The target is TusB, a subunit of a sulfurtransferase complex from a Xanthomonadales bacterium. Its site is a surface of helices and adjoining loops, and the binder is an antibody Fv.

Target sequence: MATLHQLLSSDPRAAADCAALLVAGDEVLLVDAGVEMLGATGSLETLRHLVSDHRVHALRADVVARGLAWHAEQHAVALLSDRDWVDRVRAHQRVISWR

Starting design: VH: QVQLVQSGSEVKKPGASVTVSCKASGYTSDIYGIHWVRQAPGQGLEWIGWIAPNNGETNYGQKFEDRVSMTRETSISTAYMELRSLRSDDTAVYYCLTTSFDEENARTYWGQGTLVTVSS VL: DIQMTQSPSTLSASVGDRVTITCRASQTVEDFLAWYQQKPGKAPNILIYKASTLQNGVPARFSGGGSGTEFTLTISGLQPDDFATYYCQQSKQKPATFGQGTKVEIK

This is the structural model for those sequences.
């Protein structure tokens, strides 16, 4: 059972710390201000392997609230509902939040 | 699974307006945006615009900006595109489409198309 | 607006051939490029997104390459089902413009 990493900010340092702890099978969820990594001034480069494996997702409510739906589509990042988020938390052995 | 069902074909005179509807089933238009694209007979694809999920924010191609309005009725999962001041070169098949990304797939869903014919 | 130019406009090929379609953008679109296939009387279907990522369910004989301003769609071992019109589309910036299309015809 893998770890679910929640990125709560677009701070490059938080993303780098998360990336340093990633192991095979882990997933990343962009939440709150973390969805700003999808924006024109954000970067998903430190997570590129997980993005190409469809292991980076974003919380729909936070994406829509910030007007980032277009950018999520550009990056091929799936949007999770609040219910999907709860189910993901329950399905993982461990959840780590980064900010 | 997402299905997009569009309204039926329309015949209009120059100067009139047309509204094409796009009804979604599944976990669709309130999750992702809806794109509108058209294709004139024998011609290529032309992007018209996009409407955001939930909040209805829109973005239109420059060619259409003065004449197009996109709206959505979330309670019945339906998006609308209105094109005003029609002229004969607006004759085309109009498509709605959305892309859904899940854990395993990207899937693009197109409506069946709506033929709008503008003739005097 | 970013112009997308495809070449060739039409190509004739036989079953089993390797064909390559080129798409050029008037300015960089990074890797925000998709390829669509359209058969007569039907809506297009996506083949490739993010320049080189194959849509699930699309046969492996399709591949995409390139970045920035120059992109290719390659079909290795053309099949009868592949005779269609192909479009590239950039989504780097709005409006999300299409190329003019490439018709692949049976020789």
């Amino acid at each position: 059972m893998a770890t679910l990493h929640q990125l709560l900010s677009s701070d490059p340092r938080a993303a780098a710390d998360c990336a340093a702890l990633l192991v095979a099978g882990d997933e990343v969820l962009l939440v709150d201000a973390g969805v700003e990594m999808l924006g024109a001034t954000g970067s998903l480069e430190t997570l590129r392997h997980l993005v190409s494996d469809h292991r980076v997702h974003a919380l729909r409510a936070d994406v829509v609230a910030r007007g980032l739906a277009w950018h999520a589509e550009q990056h091929a990042v799936a949007l999770l509902s609040d219910r999907d988020w709860v189910d993901r938390v329950r399905a993982h052995q461990r959840v780590i939040s980064w900010r | 699974q997402v299905q997009l069902v569009q309204s039926g074909s329309e015949v209009k005179k120059p100067g009139a307006s047309v509204t094409v509807s796009c009804k979604a089933s599944g976990y669709t238009s309130d999750i992702y945006g809806i794109h509108w694209v058209r294709q004139a007979p024998g011609q290529g694809l032309e992007w018209i615009g996009w409407i955001a999920p939930n909040n209805g924010e829109t973005n239109y191609g420059q060619k259409f900006e003065d004449r197009v309005s996109m709206t959505r009725e979330t309670s019945i999962s339906t998006a609308y595109m209105e094109l005003r001041s029609l002229r004969s070169d607006d004759t085309a098949v109009y498509y709605c489409l959305t892309t859904s990304f899940d854990e395993e797939n990207a899937r693009t869903y197109w409506g069946q198309g709506t033929l709008v014919t503008v003739s005097s | 607006d970013i112009q997308m130019t495809q070449s060739p406009s039409t190509l004739s090929a036989s079953v089993g051939d390797r064909v390559t379609i080129t798409c050029r953008a008037s300015q960089t679109v990074e890797d925000f490029l998709a390829w669509y296939q359209q058969k007569p009387g039907k809506a297009p279907n996506i083949l490739i997104y993010k320049a080189s990522t194959l849509q699930n369910g699309v046969p492996a004989r399709f591949s995409g390459g390139g970045s920035g301003t120059e992109f290719t769609l390659t079909i290795s071992g053309l099949q009868p089902d592949d005779f269609a019109t192909y479009y590239c589309q950039q989504s780097k910036q709005k409006p999300a413009t299409f190329g003019q299309g490439t018709k692949v015809e049976i020789k």

All structures here are computer models, and the effects on binding are predicted from those models rather than measured. Residues are numbered sequentially along each chain, not by an antibody scheme. Each candidate is made from, and compared with, the best design so far, called the template.

Once heavy-chain Ile31Lys + Trp50Phe is introduced, the Fv is predicted to become a far weaker binder. In the template, Ile31 rests against target Arg60, and Trp50 covers target Ala69 and Trp70. The candidate cannot be placed reliably on the target. Lysine may repel the arginine and the smaller ring may cover less surface, but the swaps cannot be judged separately.

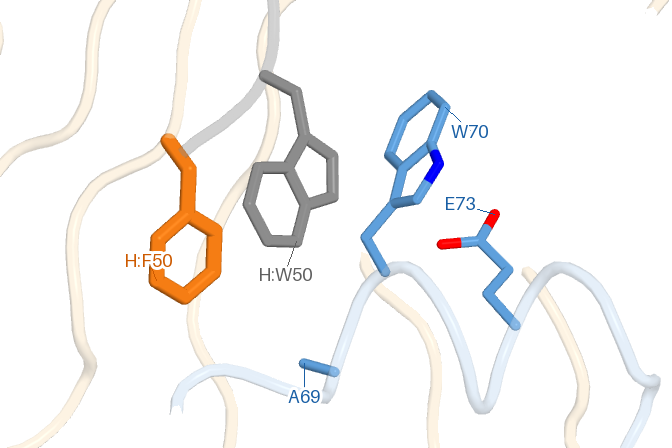
Heavy-chain Trp50Phe laid onto the template's pose near target Ala69, Trp70 and Glu73, with the old side chain gray, the new one orange and target residues blue. Dashes in these pictures mark polar contacts in a single prediction; the text goes by what most predictions agree on, which may be fewer bonds.

The predicted affinity of the heavy-chain Phe101Tyr candidate, set against the template, comes out about even. Either ring lies against target Glu73, Ala76 and Ala78, and the added hydroxyl forms a hydrogen bond to the Glu73 backbone. That bond may only repay the cost of taking the hydroxyl out of water. The swap is not kept.

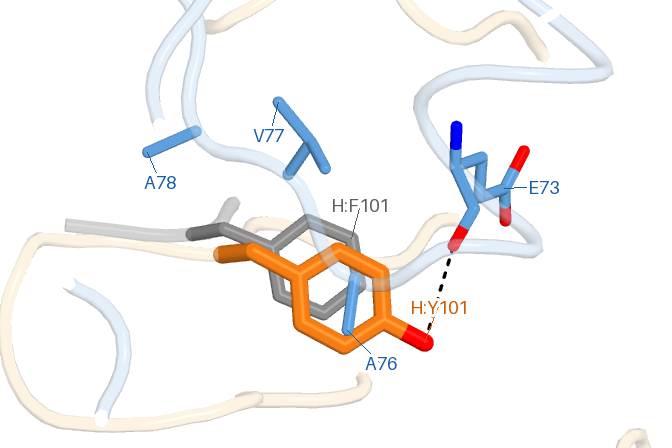
Heavy-chain Phe101Tyr with target Glu73, Ala76, Val77 and Ala78.

Where heavy-chain Ile31Leu + light-chain Phe32Ser is made, the computed affinity slips. Leucine only grazes target Arg60, against which isoleucine sits closely. Serine gives up the phenyl ring's packing against target Gln74 and His75, retaining a marginal contact with Gln74. Looser packing probably outweighs a new hydrogen bond from heavy-chain Trp50 to target Glu73.

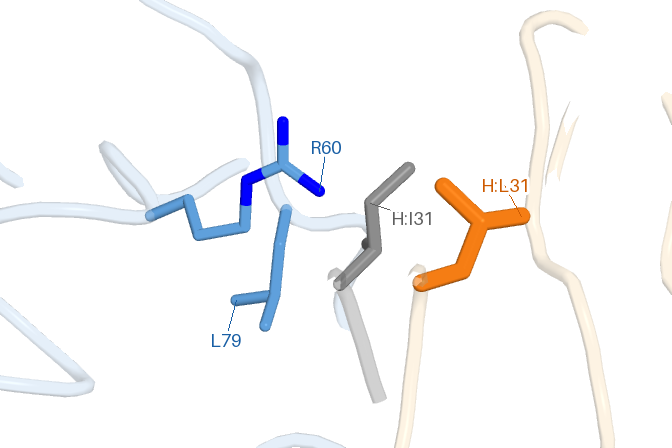
Heavy-chain Ile31Leu with target Arg60 and Leu79.

If heavy-chain Ala52Asn + light-chain Lys94Gln is introduced, the predicted verdict for binding is severe impairment. Ala52 has no consistent partner in the template, whereas Lys94 lies against target Trp70, an arrangement that suits lysine's long chain and positive charge. Losing it may matter, but the candidate yields no trustworthy binding geometry to confirm this.

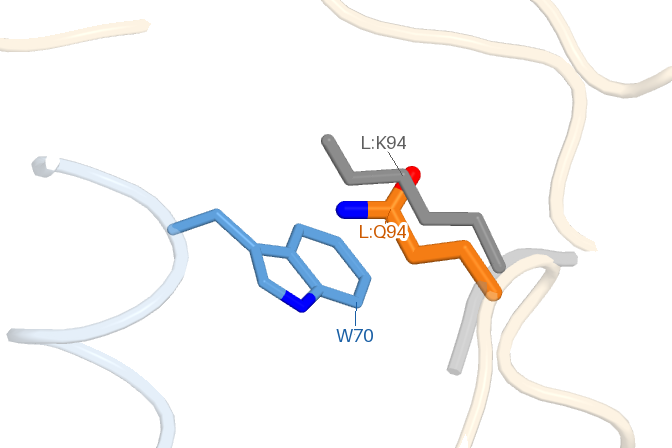
Light-chain Lys94Gln laid onto the template's pose beside target Trp70.

Heavy-chain Asp30Trp + light-chain Lys94Leu amounts to a large predicted setback. Asp30, at the fringe of target Arg60, becomes much bulkier, and the lysine beside target Trp70 becomes branched and neutral. The new contacts are uncertain because the model finds no dependable placement. Both replacements of Lys94 fare badly, although each has a companion swap that could be responsible.

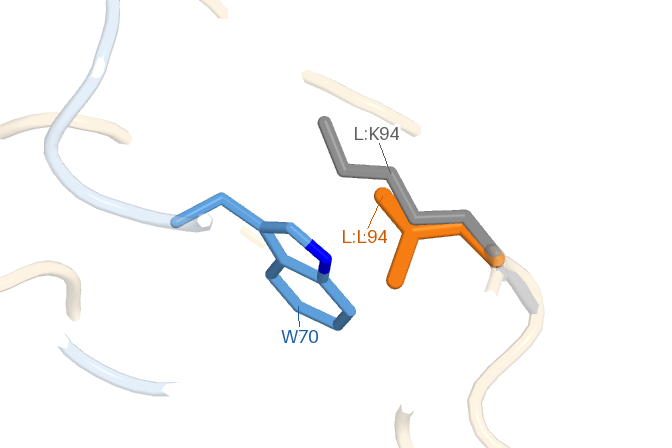
Light-chain Lys94Leu superimposed on the template's pose, with target Trp70.

With heavy-chain Pro53Leu + light-chain Ala96Ile, modelled binding worsens sharply. In the template, Pro53 meets target Ala69, and Ala96 just reaches target Trp70. Removing proline could relax its loop, and isoleucine could crowd the tryptophan. Both ideas remain conjecture, since the candidate's position on the target is unresolved.

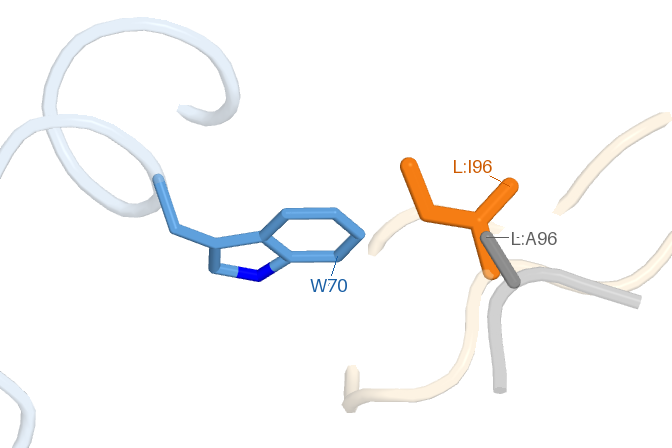
Light-chain Ala96Ile laid onto the template's pose next to target Trp70.

Once heavy-chain Glu57Ile + Thr99Arg is introduced, the Fv is expected to bind far more weakly. Glu57 and Thr99 make only glancing contact with target Gly67 and Glu73, respectively. An arginine near Glu73 might seem to offer a salt bridge, yet no convincing complex emerges. There may be too little room for it, or the swap at position 57 may do the harm.

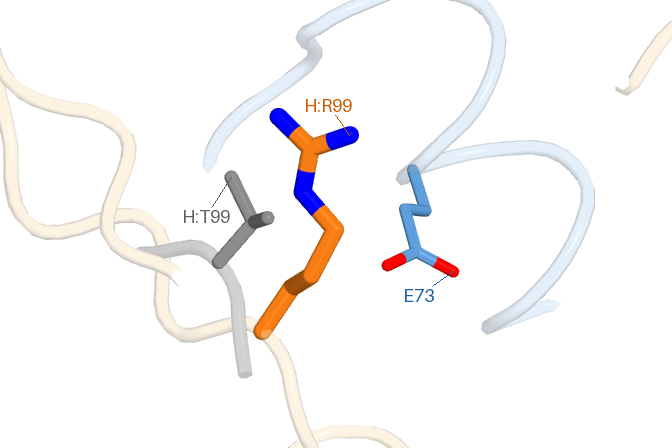
Heavy-chain Thr99Arg with target Glu73.

The computed affinity of the heavy-chain Ala52Glu candidate comes out ahead of the template's. Alanine makes no lasting contact, but the longer glutamate reaches target Ala69, which heavy-chain Pro53 relinquishes. The backbone of heavy-chain Ile31 also gains a hydrogen bond to target Arg60. No salt bridge appears, so the benefit plausibly comes from reach and a small loop adjustment. This candidate becomes the template.

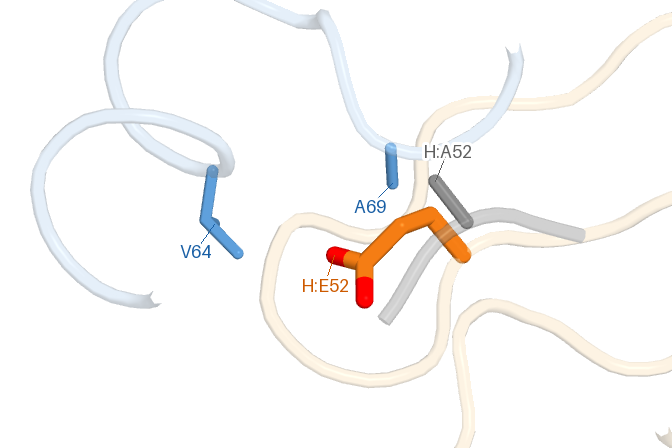
Heavy-chain Ala52Glu with target Val64 and Ala69.

Where heavy-chain Phe101Ile + Glu103Asp is made, predicted affinity climbs. In the current template, Phe101 contacts target Glu73 and Ala76, while Glu103 only brushes target His54 and Arg88. Isoleucine extends the packing to target Val77 and Ala78, and the shorter aspartate forms a hydrogen bond with target His57 and a salt bridge with Arg88. Heavy-chain Tyr32 gains a hydrogen bond to the backbone of target Leu79, while heavy-chain Ile31 loses its bond to target Arg60. Both smaller side chains appear to fit better, and they are carried forward together.

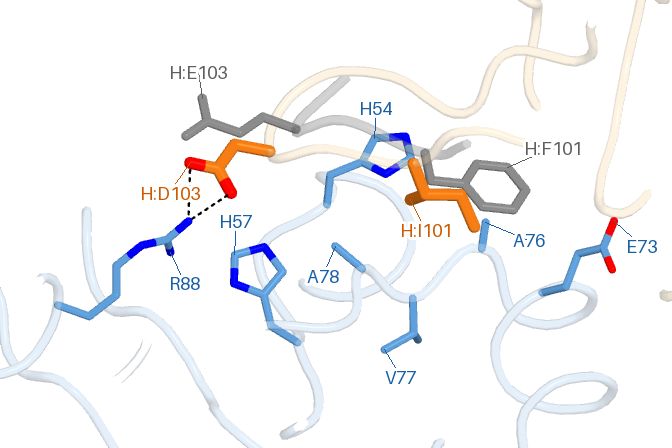
Heavy-chain Phe101Ile + Glu103Asp with target His54, His57, Glu73, Ala76, Val77, Ala78 and Arg88.

If heavy-chain Ile101Leu is introduced, the computed verdict is impaired binding. Isoleucine spans target Glu73, Ala76, Val77 and Ala78, whereas leucine holds only Ala78. Hydrogen bonds from heavy-chain Tyr32 to target Leu79 and from light-chain Tyr49 to target His54 disappear, and gains at target Arg60, Val64 and Ala69 do not compensate. Since the two residues are isomers, the position of the branch seems to matter.

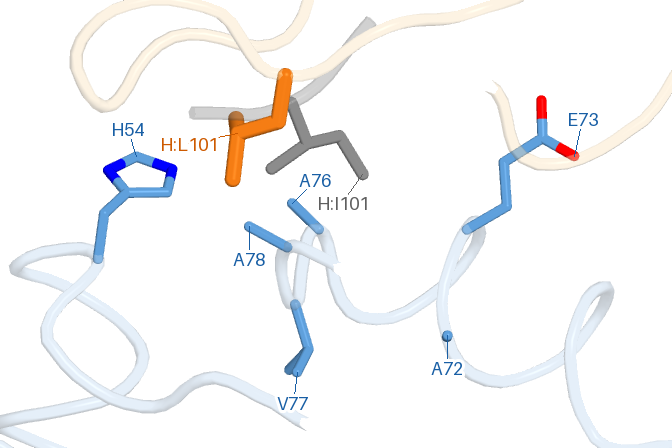
Heavy-chain Ile101Leu with target His54, Ala72, Glu73, Ala76, Val77 and Ala78.

For heavy-chain Ser29Asp + Ile101Leu, the prediction is a setback. Ser29 scarcely meets target Arg60, while Asp29 bonds to it through the backbone. Leucine this time retains target Ala76, Val77 and Ala78, but again misses Glu73, and heavy-chain Tyr32 again loses its bond to target Leu79. These shared losses point to leucine as the likely liability, and Ile101 stays.

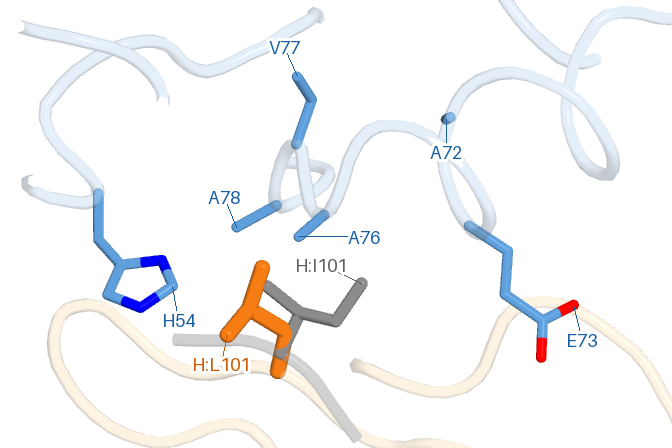
The heavy-chain Ile101Leu swap of this candidate among target His54, Ala72, Glu73, Ala76, Val77 and Ala78.

With heavy-chain Ile31Tyr + Asn105Gly, modelled binding improves. Ile31 by now leans on target Leu79, and tyrosine keeps that contact while also reaching target Arg60. A broad aromatic ring suits both a hydrophobic leucine and the flat end of an arginine. Position 105 only skims target His54 before and after. The visible gain is thus at position 31, though glycine could help through loop conformation. Both swaps enter the template.

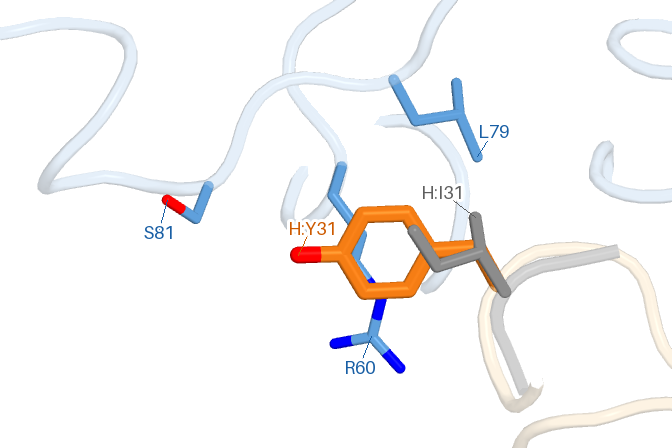
Heavy-chain Ile31Tyr with target Arg60, Leu79 and Ser81.

Once light-chain Phe32Trp is introduced, the Fv is predicted to become a much weaker binder. Tryptophan preserves the contacts with target Gln74 and His75 and adds His71. However, light-chain Tyr49 no longer packs against target His54, nor light-chain Lys50 against target His75. The larger ring may win its extra contact by pushing neighbouring parts of the interface apart.

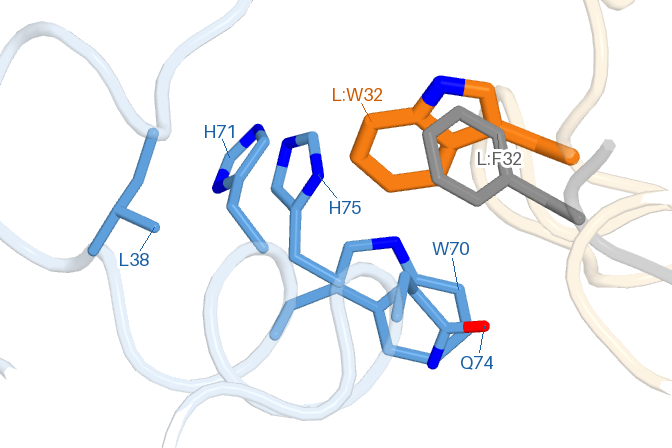
Light-chain Phe32Trp with target Leu38, Trp70, His71, Gln74 and His75.

The expected affinity of the heavy-chain His35Asn candidate, set against the template, comes out far behind. Histidine nestles against target Trp70 and Glu73 and forms a hydrogen bond to the latter. With asparagine, no reliable arrangement of the complex is found. An amide can also donate hydrogen bonds, so the ring's reach and flat surface are probably what is missed.

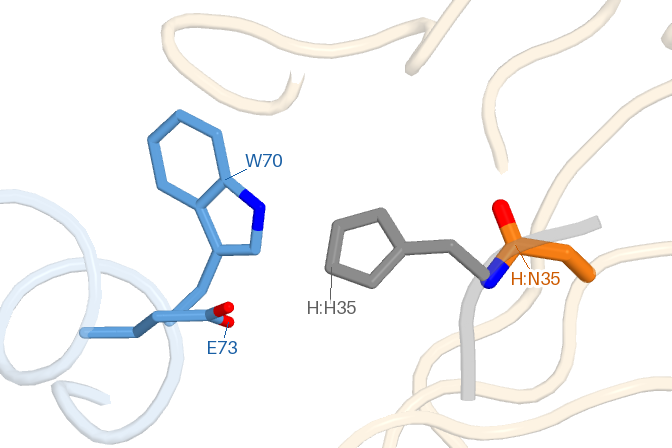
Heavy-chain His35Asn with target Trp70 and Glu73.

Where light-chain Lys50Tyr is made, predicted affinity is roughly preserved. Tyrosine maintains lysine's contact with target His75 and adds target Val51. Light-chain Asp31 gains a salt bridge with target Arg48, and the backbone of light-chain Ser91 bonds to target Trp70. The contacts do not explain why these additions bring no clear benefit. The template keeps lysine.

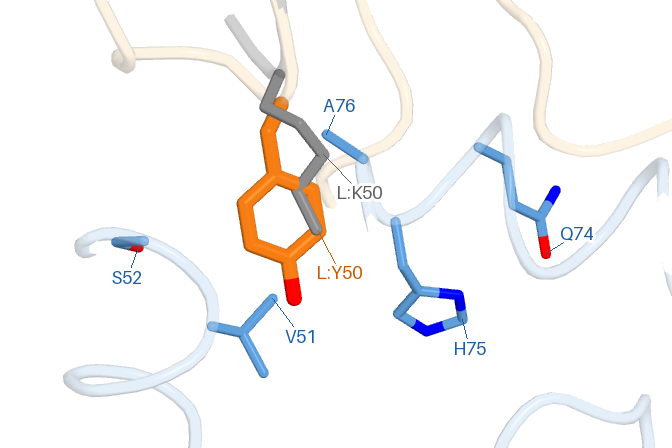
Light-chain Lys50Tyr with target Val51, Ser52, Gln74, His75 and Ala76.

If heavy-chain Asp30Glu + light-chain Tyr49Asp is introduced, the modelled verdict is impairment. Tyr49 lies against target His54 and Ala76 and forms a hydrogen bond to His54, none of which the short aspartate sustains. Heavy-chain position 30 trades a faint contact with target Arg60 for a place near the like-charged target Asp84. Light-chain Lys50 also leaves target His75. Lost packing and charge repulsion may both contribute.

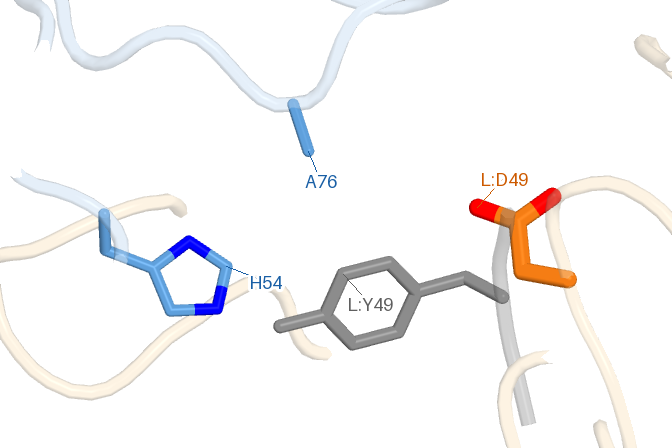
Light-chain Tyr49Asp with target His54 and Ala76.

Heavy-chain Thr99Lys + Glu104Asn amounts to a major computed setback. In this template, Thr99 both touches target Glu73 and forms a hydrogen bond with it. Lysine keeps the contact but loses the bond and makes no salt bridge. Position 104 gives up its slight contact with target His54, and light-chain Lys50 parts from target His75. As with arginine, a long cation seems ill suited to position 99, though neither is tested alone.

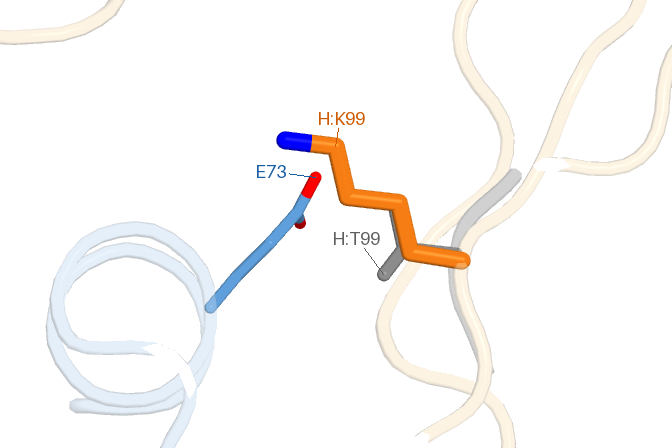
Heavy-chain Thr99Lys with target Glu73.

With heavy-chain Tyr32Arg, predicted binding worsens. Tyrosine fits against target Ala72, Glu73 and Leu79 and forms hydrogen bonds to the backbone of target Val77 and Leu79. Arginine retains only the packing against Leu79, and neighbouring heavy-chain Tyr31 loses target Arg60 and Leu79. Tyr32 therefore appears both to grip the target loop and to position its neighbour, and it is retained.

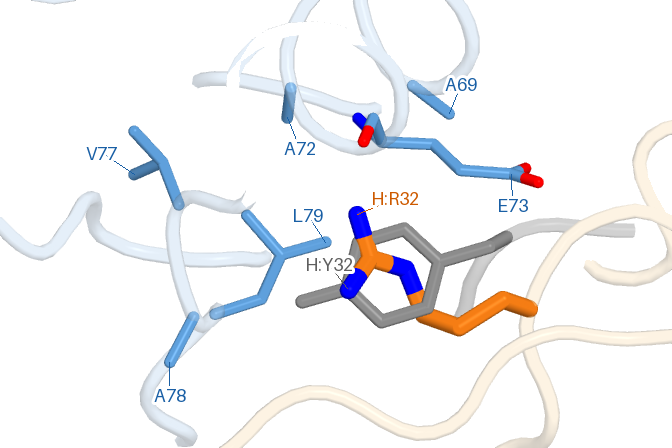
Heavy-chain Tyr32Arg with target Ala69, Ala72, Glu73, Val77, Ala78 and Leu79.

The best design overall carries heavy-chain Ile31Tyr + Ala52Glu + Phe101Ile + Glu103Asp + Asn105Gly, with the light chain unchanged. It is predicted to bind far better than the starting design, and its interface is modelled with confidence.

Final design: VH: QVQLVQSGSEVKKPGASVTVSCKASGYTSDYYGIHWVRQAPGQGLEWIGWIEPNNGETNYGQKFEDRVSMTRETSISTAYMELRSLRSDDTAVYYCLTTSIDDEGARTYWGQGTLVTVSS VL: DIQMTQSPSTLSASVGDRVTITCRASQTVEDFLAWYQQKPGKAPNILIYKASTLQNGVPARFSGGGSGTEFTLTISGLQPDDFATYYCQQSKQKPATFGQGTKVEIK

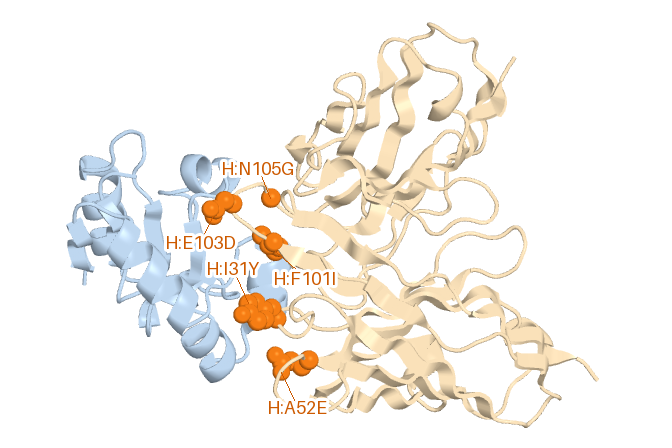
The whole final complex, with the target pale blue, the binder pale orange and the side chains that differ from the start as orange spheres.

The predictions favor a binder that fits closely around target Trp70 and Glu73. Heavy-chain His35 contacts both, and the small, polar heavy-chain Thr99 joins it in hydrogen bonding to Glu73. Heavy-chain Trp47 and Trp50 and light-chain Lys94 and Ala96 surround Trp70, although their individual contributions are not isolated. Near target Ala69, glutamate is preferred to alanine at heavy-chain 52, even though its direct contact does not persist in the final model.

Along the target loop from Ala76 to Leu79, the models favor beta-branched isoleucine at heavy-chain 101 and a tyrosine at heavy-chain 32 that bonds to the target backbone. Paired swaps also support an aromatic ring at heavy-chain 31, against target Arg60 and Leu79, and a short acid at heavy-chain 103, facing target His57 and Arg88. Light-chain Phe32 and Tyr49 provide suitably sized rings for target Gln74 and His75 and for target His54 and Ala76, respectively.

The predictions argue against leucine at heavy-chain 101, removing the rings at heavy-chain 32 and 35, and enlarging light-chain 32 to tryptophan. Less directly, they disfavor long cations at heavy-chain 99 and small polar residues at light-chain 32 and 49. Added contacts alone do not ensure better predicted binding, especially when they come at the expense of neighbouring ones.